Scientist: The target is an excisionase-family DNA binding domain protein from Ruminococcus: MALTKKSYNKMFKNYPDVVSAKDVAEMVGIGLKKAYRLLRTGEIRAFRCGNTFKAAKIEVIEYIYVRQCAQQKGDDPDKK

The starting antibody Fv is: VH: DVQLVESGGGLVQPGGSRKLSCSASGFTFSSYEMHWVRQAPEKGLEWVAYIVDSGSEQYYADTVKGRFTISRDDPKNTLFLQMTSLRSEDTAMYYCVRVGWGDGSPLLDFWGQGTTLTVSS VL: DIVMTQATSSVPVTPGESVSISCRSSKSYPGNYALKLLYWFLQRPGQSPQLLIYRGSNRFSGVPDRFSGSGSGTAFTLTISRLEAEDVGVYYCMQTSEDSFTFGAGTKLELK

Backbone model:
Amino acid sequence: MALTKKSYNKMFKNYPDVVSAKDVAEMVGIGLKKAYRLLRTGEIRAFRCGNTFKAAKIEVIEYIYVRQCAQQKGDDPDKK
Amino acid sequence: DVQLVESGGGLVQPGGSRKLSCSASGFTFSSYEMHWVRQAPEKGLEWVAYIVDSGSEQYYADTVKGRFTISRDDPKNTLFLQMTSLRSEDTAMYYCVRVGWGDGSPLLDFWGQGTTLTVSS
Amino acid sequence: DIVMTQATSSVPVTPGESVSISCRSSKSYPGNYALKLLYWFLQRPGQSPQLLIYRGSNRFSGVPDRFSGSGSGTAFTLTISRLEAEDVGVYYCMQTSEDSFTFGAGTKLELK
């Protein structure tokens, strides 16, 4: 069963509202290099602070949720 | 004021090698990620490669992996594309592209005039 | 890999009319997530491509408000209201992913 966005909010309650690339890697369960790629390409909406990237926690949760839904359905969720 | 000028194209035989250059001016080159994007008449626009602002990471389209190398020389404000094992399908206009940033997204916001590579037997 | 499809290769147009250019992505996400990864470019005759729209609907600096982007699911539209002669050229959609930047084949607007 796919988790809801509210369930992800609870799961990540101890992360700050603005997260680092390291936090993104931990939350998504990926390597740091891949986390930077998601931020650099805009797959996860981010803002740049010099050479570092930050993202709102809600954007990371949206990314996780969207990928989980696509994997479970296999098709366009807008069929309904 | 921003300028990107590509060079190094021309006619090359299949299997050959070529190095493209892009000279940048009018902005702080070292602060920007840079891309190569190519345009073949039959296929339109195709992303080729990008290099991060620090130069430490490079990414390539599957169609060029193992054959092309993107690099930068920040003191000289120059971007490079080293191409080897060239094929006829590499025939294209090659654009040097600067990547800006807006609303959390990379912006391919300035493109050079391009340099034409022709791979012909 | 994402495949971006612009089914219409050419559209004859007349200044003053409104025209829509369609683009479809092979990859689907819930709601409008895919739209946030969508870009539009214009290549006028003899010129390099220029950025028009990013994040599906945001106009790049200097782009007139007659250009608007929209979409949902896998279907995206660029609409040009009150078309001007200088708007002719080839329009490309593009979608980003972690590994790639994928362009559609282009849709040419030409006078007549």
């Amino acid at each position: 069963m796919a988790l809801t966005k509210k369930s992800y909010n609870k799961m990540f309650k101890n992360y700050p509202d603005v997260v680092s690339a390291k936090d993104v890697a931990e939350m998504v369960g990926i390597g740091l290099k891949k986390a930077y790629r998601l931020l650099r390409t805009g797959e996860i909406r981010a803002f740049r602070c010099g050479n570092t990237f930050k993202a709102a926690k809600i954007e990371v949760i949206e990314y996780i949720y969207v990928r989980q839904c696509a994997q479970q359905k296999g098709d366009d969720p807008d069929k309904k | 004021d921003v300028q990107l000028v590509e060079s190094g194209g021309g006619l090359v035989q299949p299997g050959g090698s070529r190095k493209l250059s892009c000279s940048a001016s009018g902005f702080t080159f070292s602060s920007y990620e840079m891309h190569w994007v190519r345009q073949a008449p039959e296929k339109g626009l195709e992303w080729v490669a990008y290099i991060v602002d620090s130069g430490s990471e490079q990414y390539y389209a599957d169609t060029v992996k193992g054959r092309f190398t993107i690099s930068r020389d920040d003191p000289k404000n120059t971007l490079f594309l080293q191409m080897t094992s060239l094929r006829s399908e590499d025939t294209a206009m090659y654009y040097c592209v600067r990547v800006g940033w807006g609303d959390g997204s990379p912006l391919l916001d300035f493109w050079g005039q391009g340099t034409t590579l022709t791979v012909s037997s | 890999d994402i495949v971006m499809t612009q089914a219409t290769s050419s559209v004859p147009v007349t200044p003053g009319e409104s025209v829509s250019i369609s683009c479809r992505s092979s990859k689907s996400y819930p709601g409008n997530y895919a739209l946030k990864l969508l870009y539009w470019f214009l290549q006028r005759p003899g010129q390099s491509p220029q950025l028009l729209i990013y994040r599906g609907s945001n106009r790049f600096s200097g782009v007139p408000d007659r250009f608007s982007g929209s979409g949902s699911g896998t279907a995206f539209t660029l609409t040009i209201s009150r078309l001007e002669a200088e708007d002719v050229g080839v329009y490309y959609c593009m979608q980003t992913s972690e590994d790639s930047f994928t362009f559609g084949a282009g849709t040419k607007l030409e006078l007549k």

Where does it sit?

Colleague: Against a helix running through target Lys33, Arg37 and Arg40, the loop and strand beyond it, and another helix around Val66. H: and L: mark the antibody's heavy and light chains, each numbered sequentially, and unprefixed residues are the target's. Every structure and outcome here is a model prediction, so experiments could disagree.

Scientist: One candidate combines H:glutamate 33 to aspartate, H:tyrosine 50 to tryptophan and H:glutamate 57 to tyrosine. H:Glu33 pairs with Arg40 and Arg48, H:Tyr50 grazes Arg40 and Thr41, and H:Glu57 rests on Lys33. Is its predicted binding worse?

Colleague: No, it's better, and becomes the parent, our best design so far. H:Asp33 keeps only the Arg40 salt bridge, H:Trp50 covers Arg37, Arg40 and Thr41, and H:Tyr57 lies against Lys33 and Tyr36. Broader aromatic packing may help, but no single mutation can take the credit.

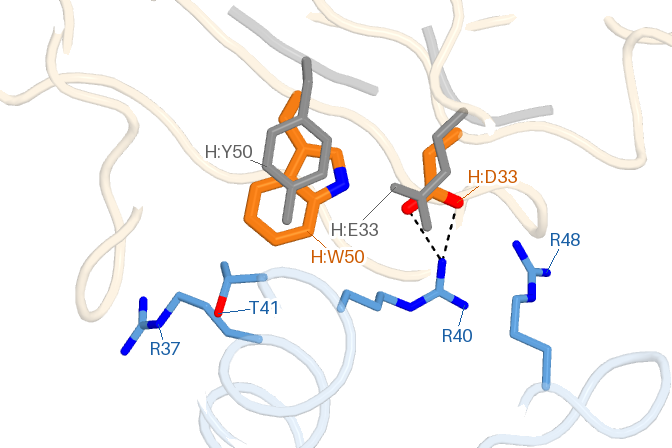
H:Tyrosine 50 to tryptophan and H:glutamate 33 to aspartate near Arg37, Arg40, Thr41 and Arg48, with old side chains gray, new ones orange and target residues blue. In every panel, a dashed line is a polar contact in that particular model; the text follows the consensus of the predictions, so the two can differ.

Scientist: H:Asp53, in CDR-H2, forms salt bridges with Arg40 and Arg48. Is H:aspartate 53 to asparagine likely to strengthen binding?

Colleague: No, it probably weakens it greatly. The model finds no reliable placement for the antibody. Asparagine is similar in size but neutral, which suggests these arginines need the negative charge.

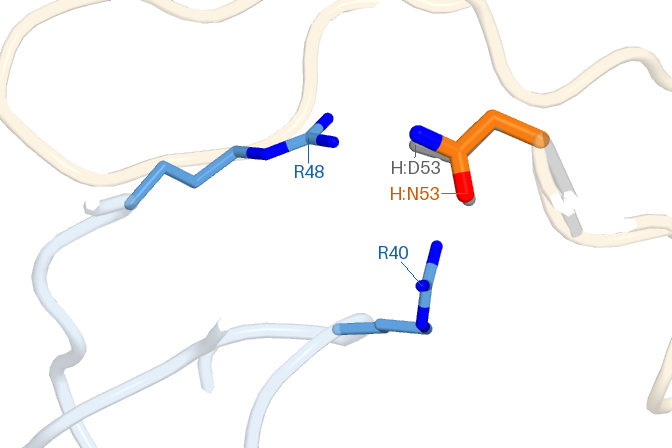
H:Aspartate 53 to asparagine, overlaid on the parent's pose, beside Arg40 and Arg48.

Scientist: Suppose I order H:aspartate 53 to glycine with L:leucine 37 to tyrosine and L:phenylalanine 101 to threonine. Besides that aspartate, this replaces a leucine lying on Glu43 and a phenylalanine brushing Thr41. Better or worse?

Colleague: Worse; predicted binding drops. L:Tyr37 hydrogen bonds to Glu43 and L:Thr101 to Arg37, but H:Gly53 hardly reaches Arg40. The missing salt bridges are a plausible cause, though the mutations aren't separated.

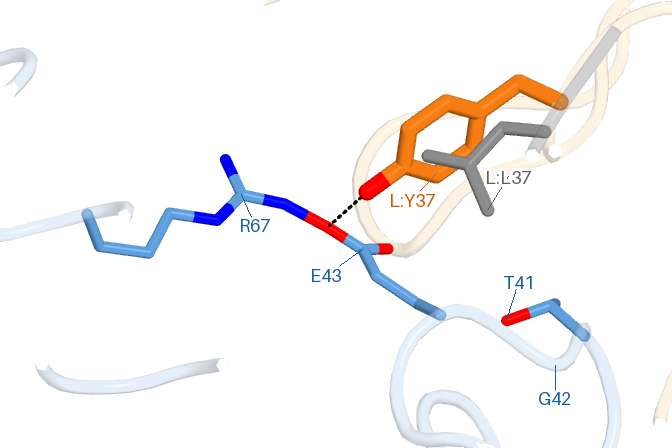
L:Leucine 37 to tyrosine, with Thr41, Gly42, Glu43 and Arg67.

Scientist: H:Val52 sits against Arg40. Does H:valine 52 to arginine tend to improve or spoil binding?

Colleague: It tends to spoil it, in the predictions. The arginine reaches Tyr36 and still touches Arg40, but brings its positive charge close to Arg40's. Repulsion or extra bulk could explain the loss.

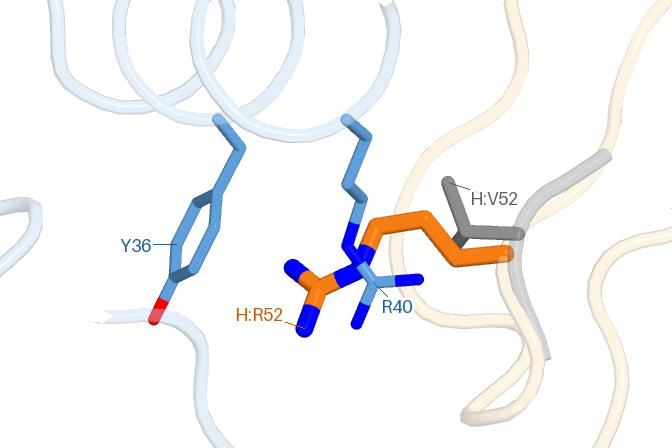
H:Valine 52 to arginine, with Tyr36 and Arg40.

Scientist: Take L:leucine 37 to phenylalanine alone, at that CDR-L1 contact with Glu43. Is it worse than the parent?

Colleague: Yes, it's predicted to be worse. The ring contacts Gly42 and Glu43, but L:Tyr33 loses its hydrogen bond to the Glu43 backbone, as it does in the candidate with tyrosine here. An aromatic ring may crowd this loop.

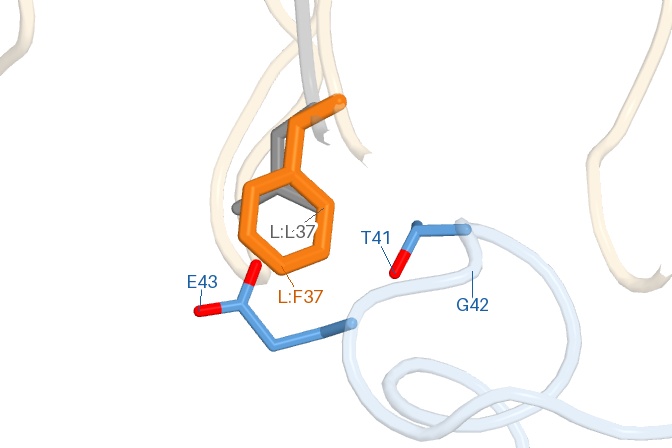
L:Leucine 37 to phenylalanine, with Thr41, Gly42 and Glu43.

Scientist: L:Tyr29 lies along Val66, Arg67 and Ala70. Is L:tyrosine 29 to phenylalanine likely to strengthen binding?

Colleague: No, it's probably neutral, so the tyrosine stays. Phenylalanine covers the same stretch of helix, suggesting that the hydroxyl adds little.

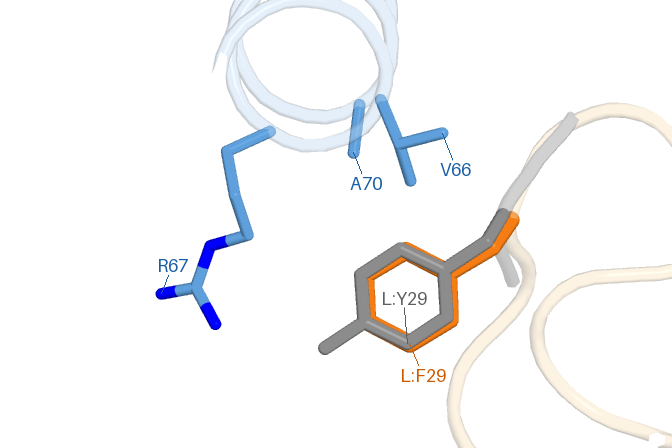
L:Tyrosine 29 to phenylalanine, with Val66, Arg67 and Ala70.

Scientist: I'm considering H:tyrosine 57 to glycine with L:serine 28 to glutamate. The tyrosine touches Lys33 and Tyr36, while the serine skims Ala70. Better or worse?

Colleague: Neither; predicted binding is about the same, and the parent stands. Neither new residue holds a steady contact, and H:Gln58 and H:Tyr59 lose their hydrogen bonds to Lys33. H:Asp103 gains a backbone hydrogen bond to Arg45. Perhaps that compensates, or the Lys33 edge contributes little.

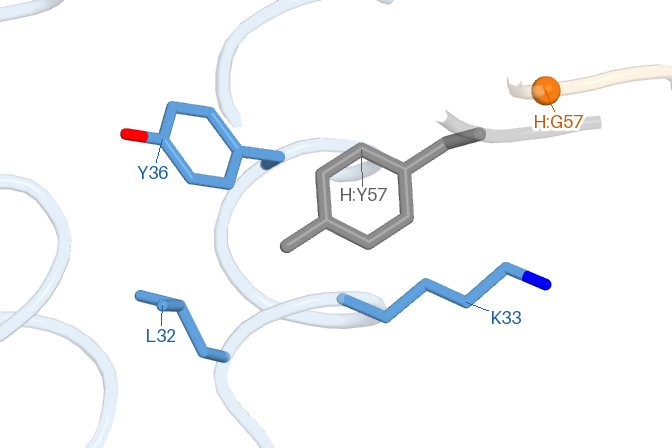
H:Tyrosine 57 to glycine, with Leu32, Lys33 and Tyr36.

Scientist: Would L:phenylalanine 101 to leucine, at that faint CDR-L3 contact with Thr41, improve or spoil binding?

Colleague: It seems to do neither in the model, and isn't kept. Leucine makes no lasting contact, so the ring's light touch is apparently dispensable.

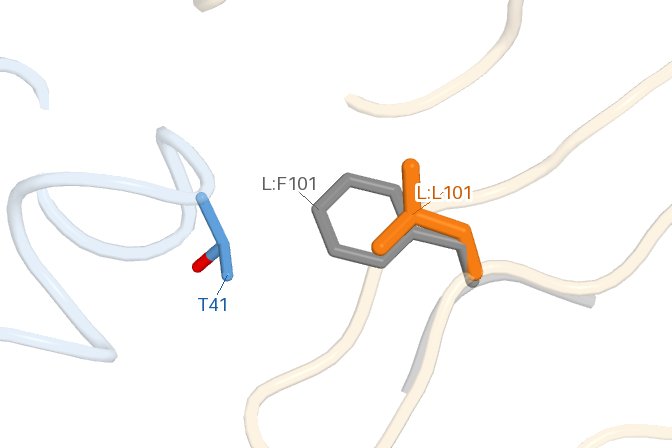
L:Phenylalanine 101 to leucine, with Thr41.

Scientist: Now L:leucine 37 to valine, L:aspartate 99 to proline and L:phenylalanine 101 to arginine. The leucine rests on Glu43, and the others just reach Arg37 and Thr41, respectively. Is this candidate worse?

Colleague: Yes, far worse by prediction, with no dependable pose to inspect. Valine shortens a packing side chain, proline restricts the loop, and arginine adds positive charge near a basic helix. Any of them could be responsible.

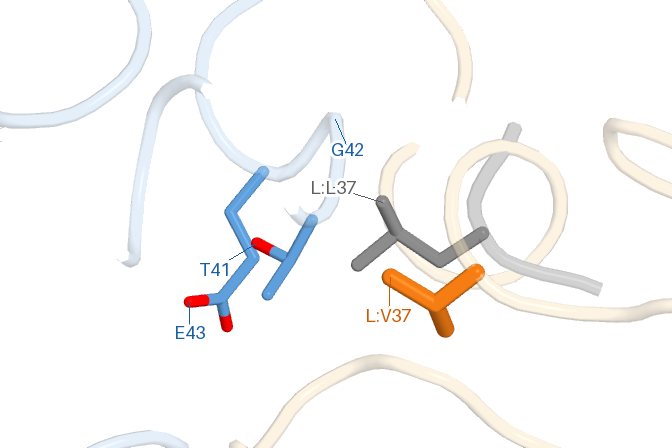
L:Leucine 37 to valine, with Thr41, Gly42 and Glu43.

Scientist: L:Gly31, in CDR-L1, has no stable contact with the target. Is L:glycine 31 to aspartate likely to strengthen binding?

Colleague: Yes, likely, and this becomes the parent. The aspartate forms a salt bridge with Lys5 and lies against Glu62, while neighboring L:Pro30 gains contact with Tyr65. The new charge pair and packing seem to outweigh having another acid nearby.

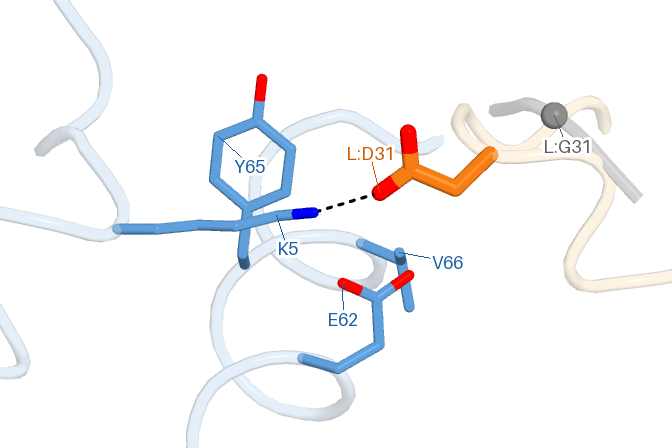
L:Glycine 31 to aspartate, with Lys5, Glu62, Tyr65 and Val66.

Scientist: What if I order L:tyrosine 29 to glutamate? The tyrosine covers Val66, Arg67 and Ala70, and now hydrogen bonds to Arg67. Better or worse?

Colleague: Much worse; predicted binding drops sharply. Glutamate scarcely touches Val66, L:Pro30 loses Tyr65 and Cys69, and the salt bridge from L:Asp31 to Lys5 disappears. Since phenylalanine is tolerated, the ring probably seats this part of the loop on the helix.

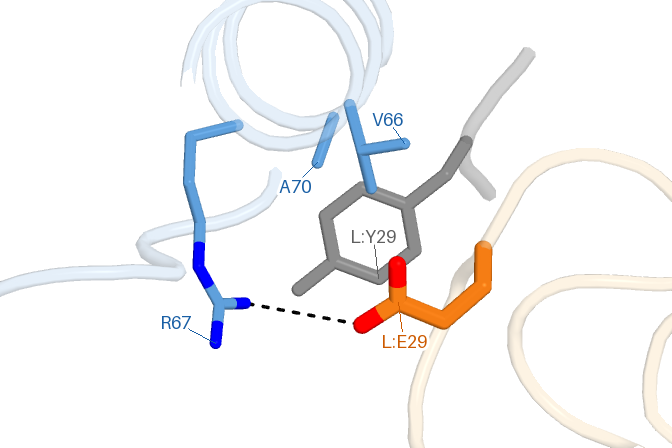
L:Tyrosine 29 to glutamate, with Val66, Arg67 and Ala70.

Scientist: In CDR-H3, H:Trp101 nestles among Arg40, Ala46, Arg48 and Phe53. Does H:tryptophan 101 to phenylalanine tend to improve or spoil binding?

Colleague: It tends to improve it, in the predictions, giving a new parent. Phenylalanine touches the same residues. The smaller ring may fit more comfortably, but the contacts don't explain the gain.

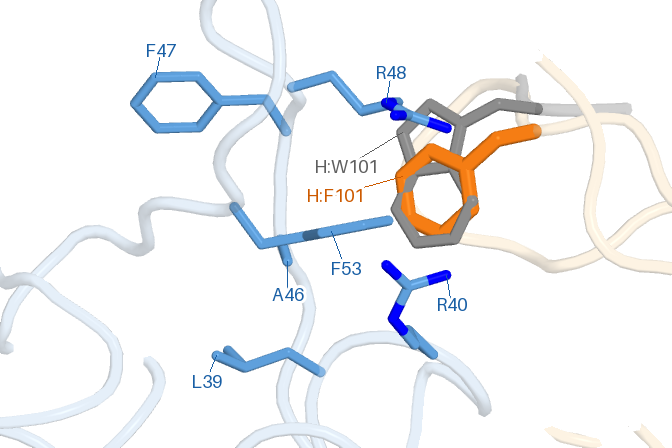
H:Tryptophan 101 to phenylalanine, with Leu39, Arg40, Ala46, Arg48 and Phe53.

Scientist: From there, take H:phenylalanine 101 to asparagine in the same pocket. Is it worse than the parent?

Colleague: Yes, it's predicted to be far worse. Asparagine keeps no steady hold on the target. A small polar group presumably can't replace a ring against Ala46, Phe53 and the long arginine side chains.

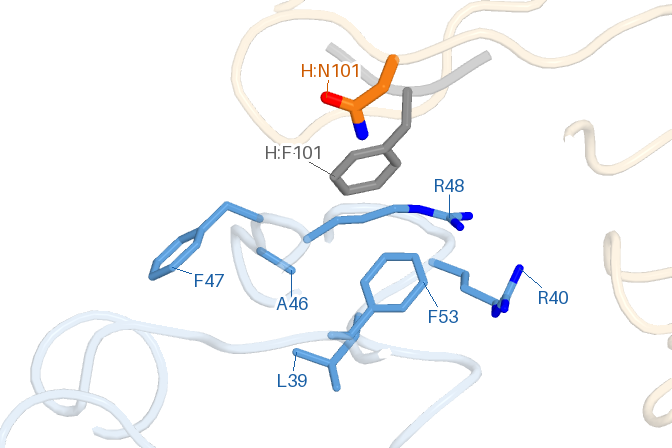
H:Phenylalanine 101 to asparagine, with Leu39, Arg40, Ala46, Arg48 and Phe53.

Scientist: Consider H:valine 52 to glutamate with L:glutamate 98 to lysine. The valine touches Arg40; the glutamate pairs with Arg67, and its backbone hydrogen bonds to Glu43. Is this likely to strengthen binding?

Colleague: No, it probably weakens it. H:Glu52 gains a salt bridge to Arg40. L:Lys98 makes backbone hydrogen bonds to Arg37 and Glu43 but loses the Arg67 pairing. That charge reversal may be costly, or H:52 may prefer a compact residue, since arginine also fares poorly there.

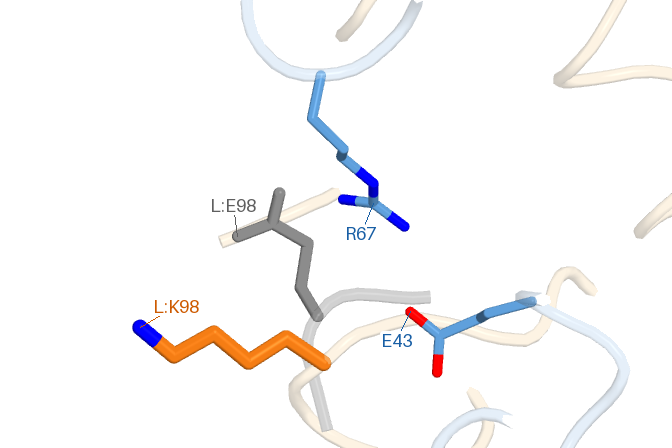
L:Glutamate 98 to lysine, with Glu43 and Arg67.

Scientist: I could order L:aspartate 31 to asparagine with L:phenylalanine 101 to tryptophan. The aspartate pairs with Lys5 beside Glu62, and the phenylalanine grazes Thr41. Better or worse?

Colleague: Far worse; predicted binding falls steeply. L:Asn31 hydrogen bonds to Glu62 and L:Trp101 presses on Thr41, but the Lys5 salt bridge goes, as do those from L:Glu98 to Arg67 and L:Asp99 to Arg37. Lost charge, a bulky ring disturbing CDR-L3, or both could be the cause.

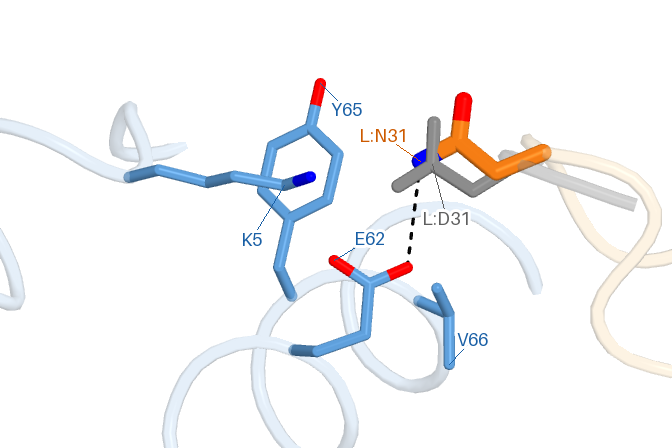
L:Aspartate 31 to asparagine, with Lys5, Glu62, Tyr65 and Val66.

Scientist: How about L:leucine 35 to phenylalanine with L:serine 97 to asparagine? The leucine has no steady target contact, and the serine only brushes Glu43 and Arg67. Do they improve or spoil binding?

Colleague: Together they're predicted to improve it, and both are kept. L:Asn97 hydrogen bonds to Arg67, as L:Tyr33 now does too, while L:Phe35 stays off the target. The longer polar side chain may engage Arg67 better, though an indirect effect of the phenylalanine can't be excluded.

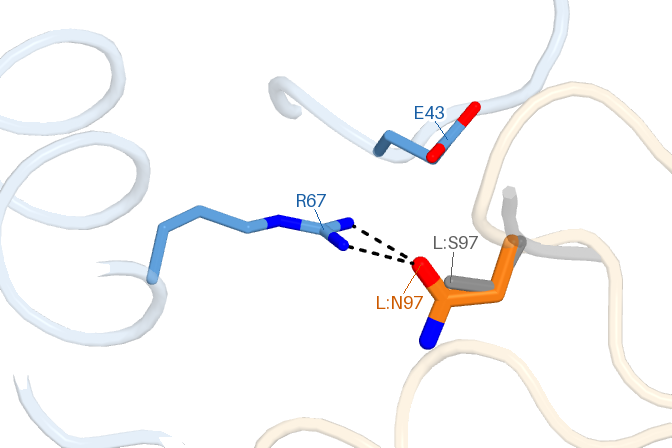
L:Serine 97 to asparagine, with Glu43 and Arg67.

Scientist: Which design comes out best overall?

Colleague: That one, with a confidently modelled interface and far better predicted binding than the start. It carries H:Asp33, H:Trp50, H:Tyr57, H:Phe101, L:Asp31, L:Phe35 and L:Asn97: VH: DVQLVESGGGLVQPGGSRKLSCSASGFTFSSYDMHWVRQAPEKGLEWVAWIVDSGSYQYYADTVKGRFTISRDDPKNTLFLQMTSLRSEDTAMYYCVRVGFGDGSPLLDFWGQGTTLTVSS VL: DIVMTQATSSVPVTPGESVSISCRSSKSYPDNYAFKLLYWFLQRPGQSPQLLIYRGSNRFSGVPDRFSGSGSGTAFTLTISRLEAEDVGVYYCMQTNEDSFTFGAGTKLELK

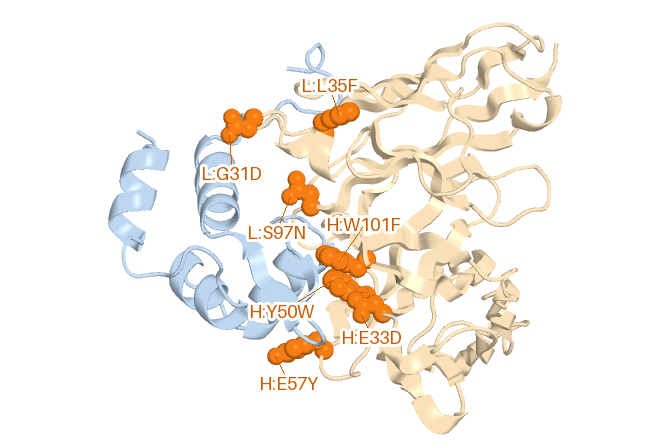
The final complex, with the target pale blue, the antibody pale orange and side chains that differ from the start as orange spheres.

Scientist: So what does this target want from a binder?

Colleague: The predictions favor acids facing its basic residues and aromatic rings on its packing surfaces. Arg40 is the hub, paired with H:Asp33 and H:Asp53 and covered by H:Trp50, H:Val52 and H:Phe101. The clearest needs are negative charge at H:53, which also reaches Arg48, and a ring at H:101, with phenylalanine preferred to tryptophan.

On the light chain, they favor tyrosine or phenylalanine at L:29 against the Val66 helix, aspartate at L:31 for Lys5, and leucine at L:37 against Glu43. Asparagine at L:97 for Arg67 looks useful, though it appears only alongside another mutation. H:57 seems more forgiving, and L:101 accepts leucine.

They argue against neutralizing H:53, swapping the rings at H:101 or L:29 for small or charged polar groups, placing arginine beside Arg40, and crowding L:37 with an aromatic. A new contact alone isn't enough, since several candidates gain one while their predicted binding falls.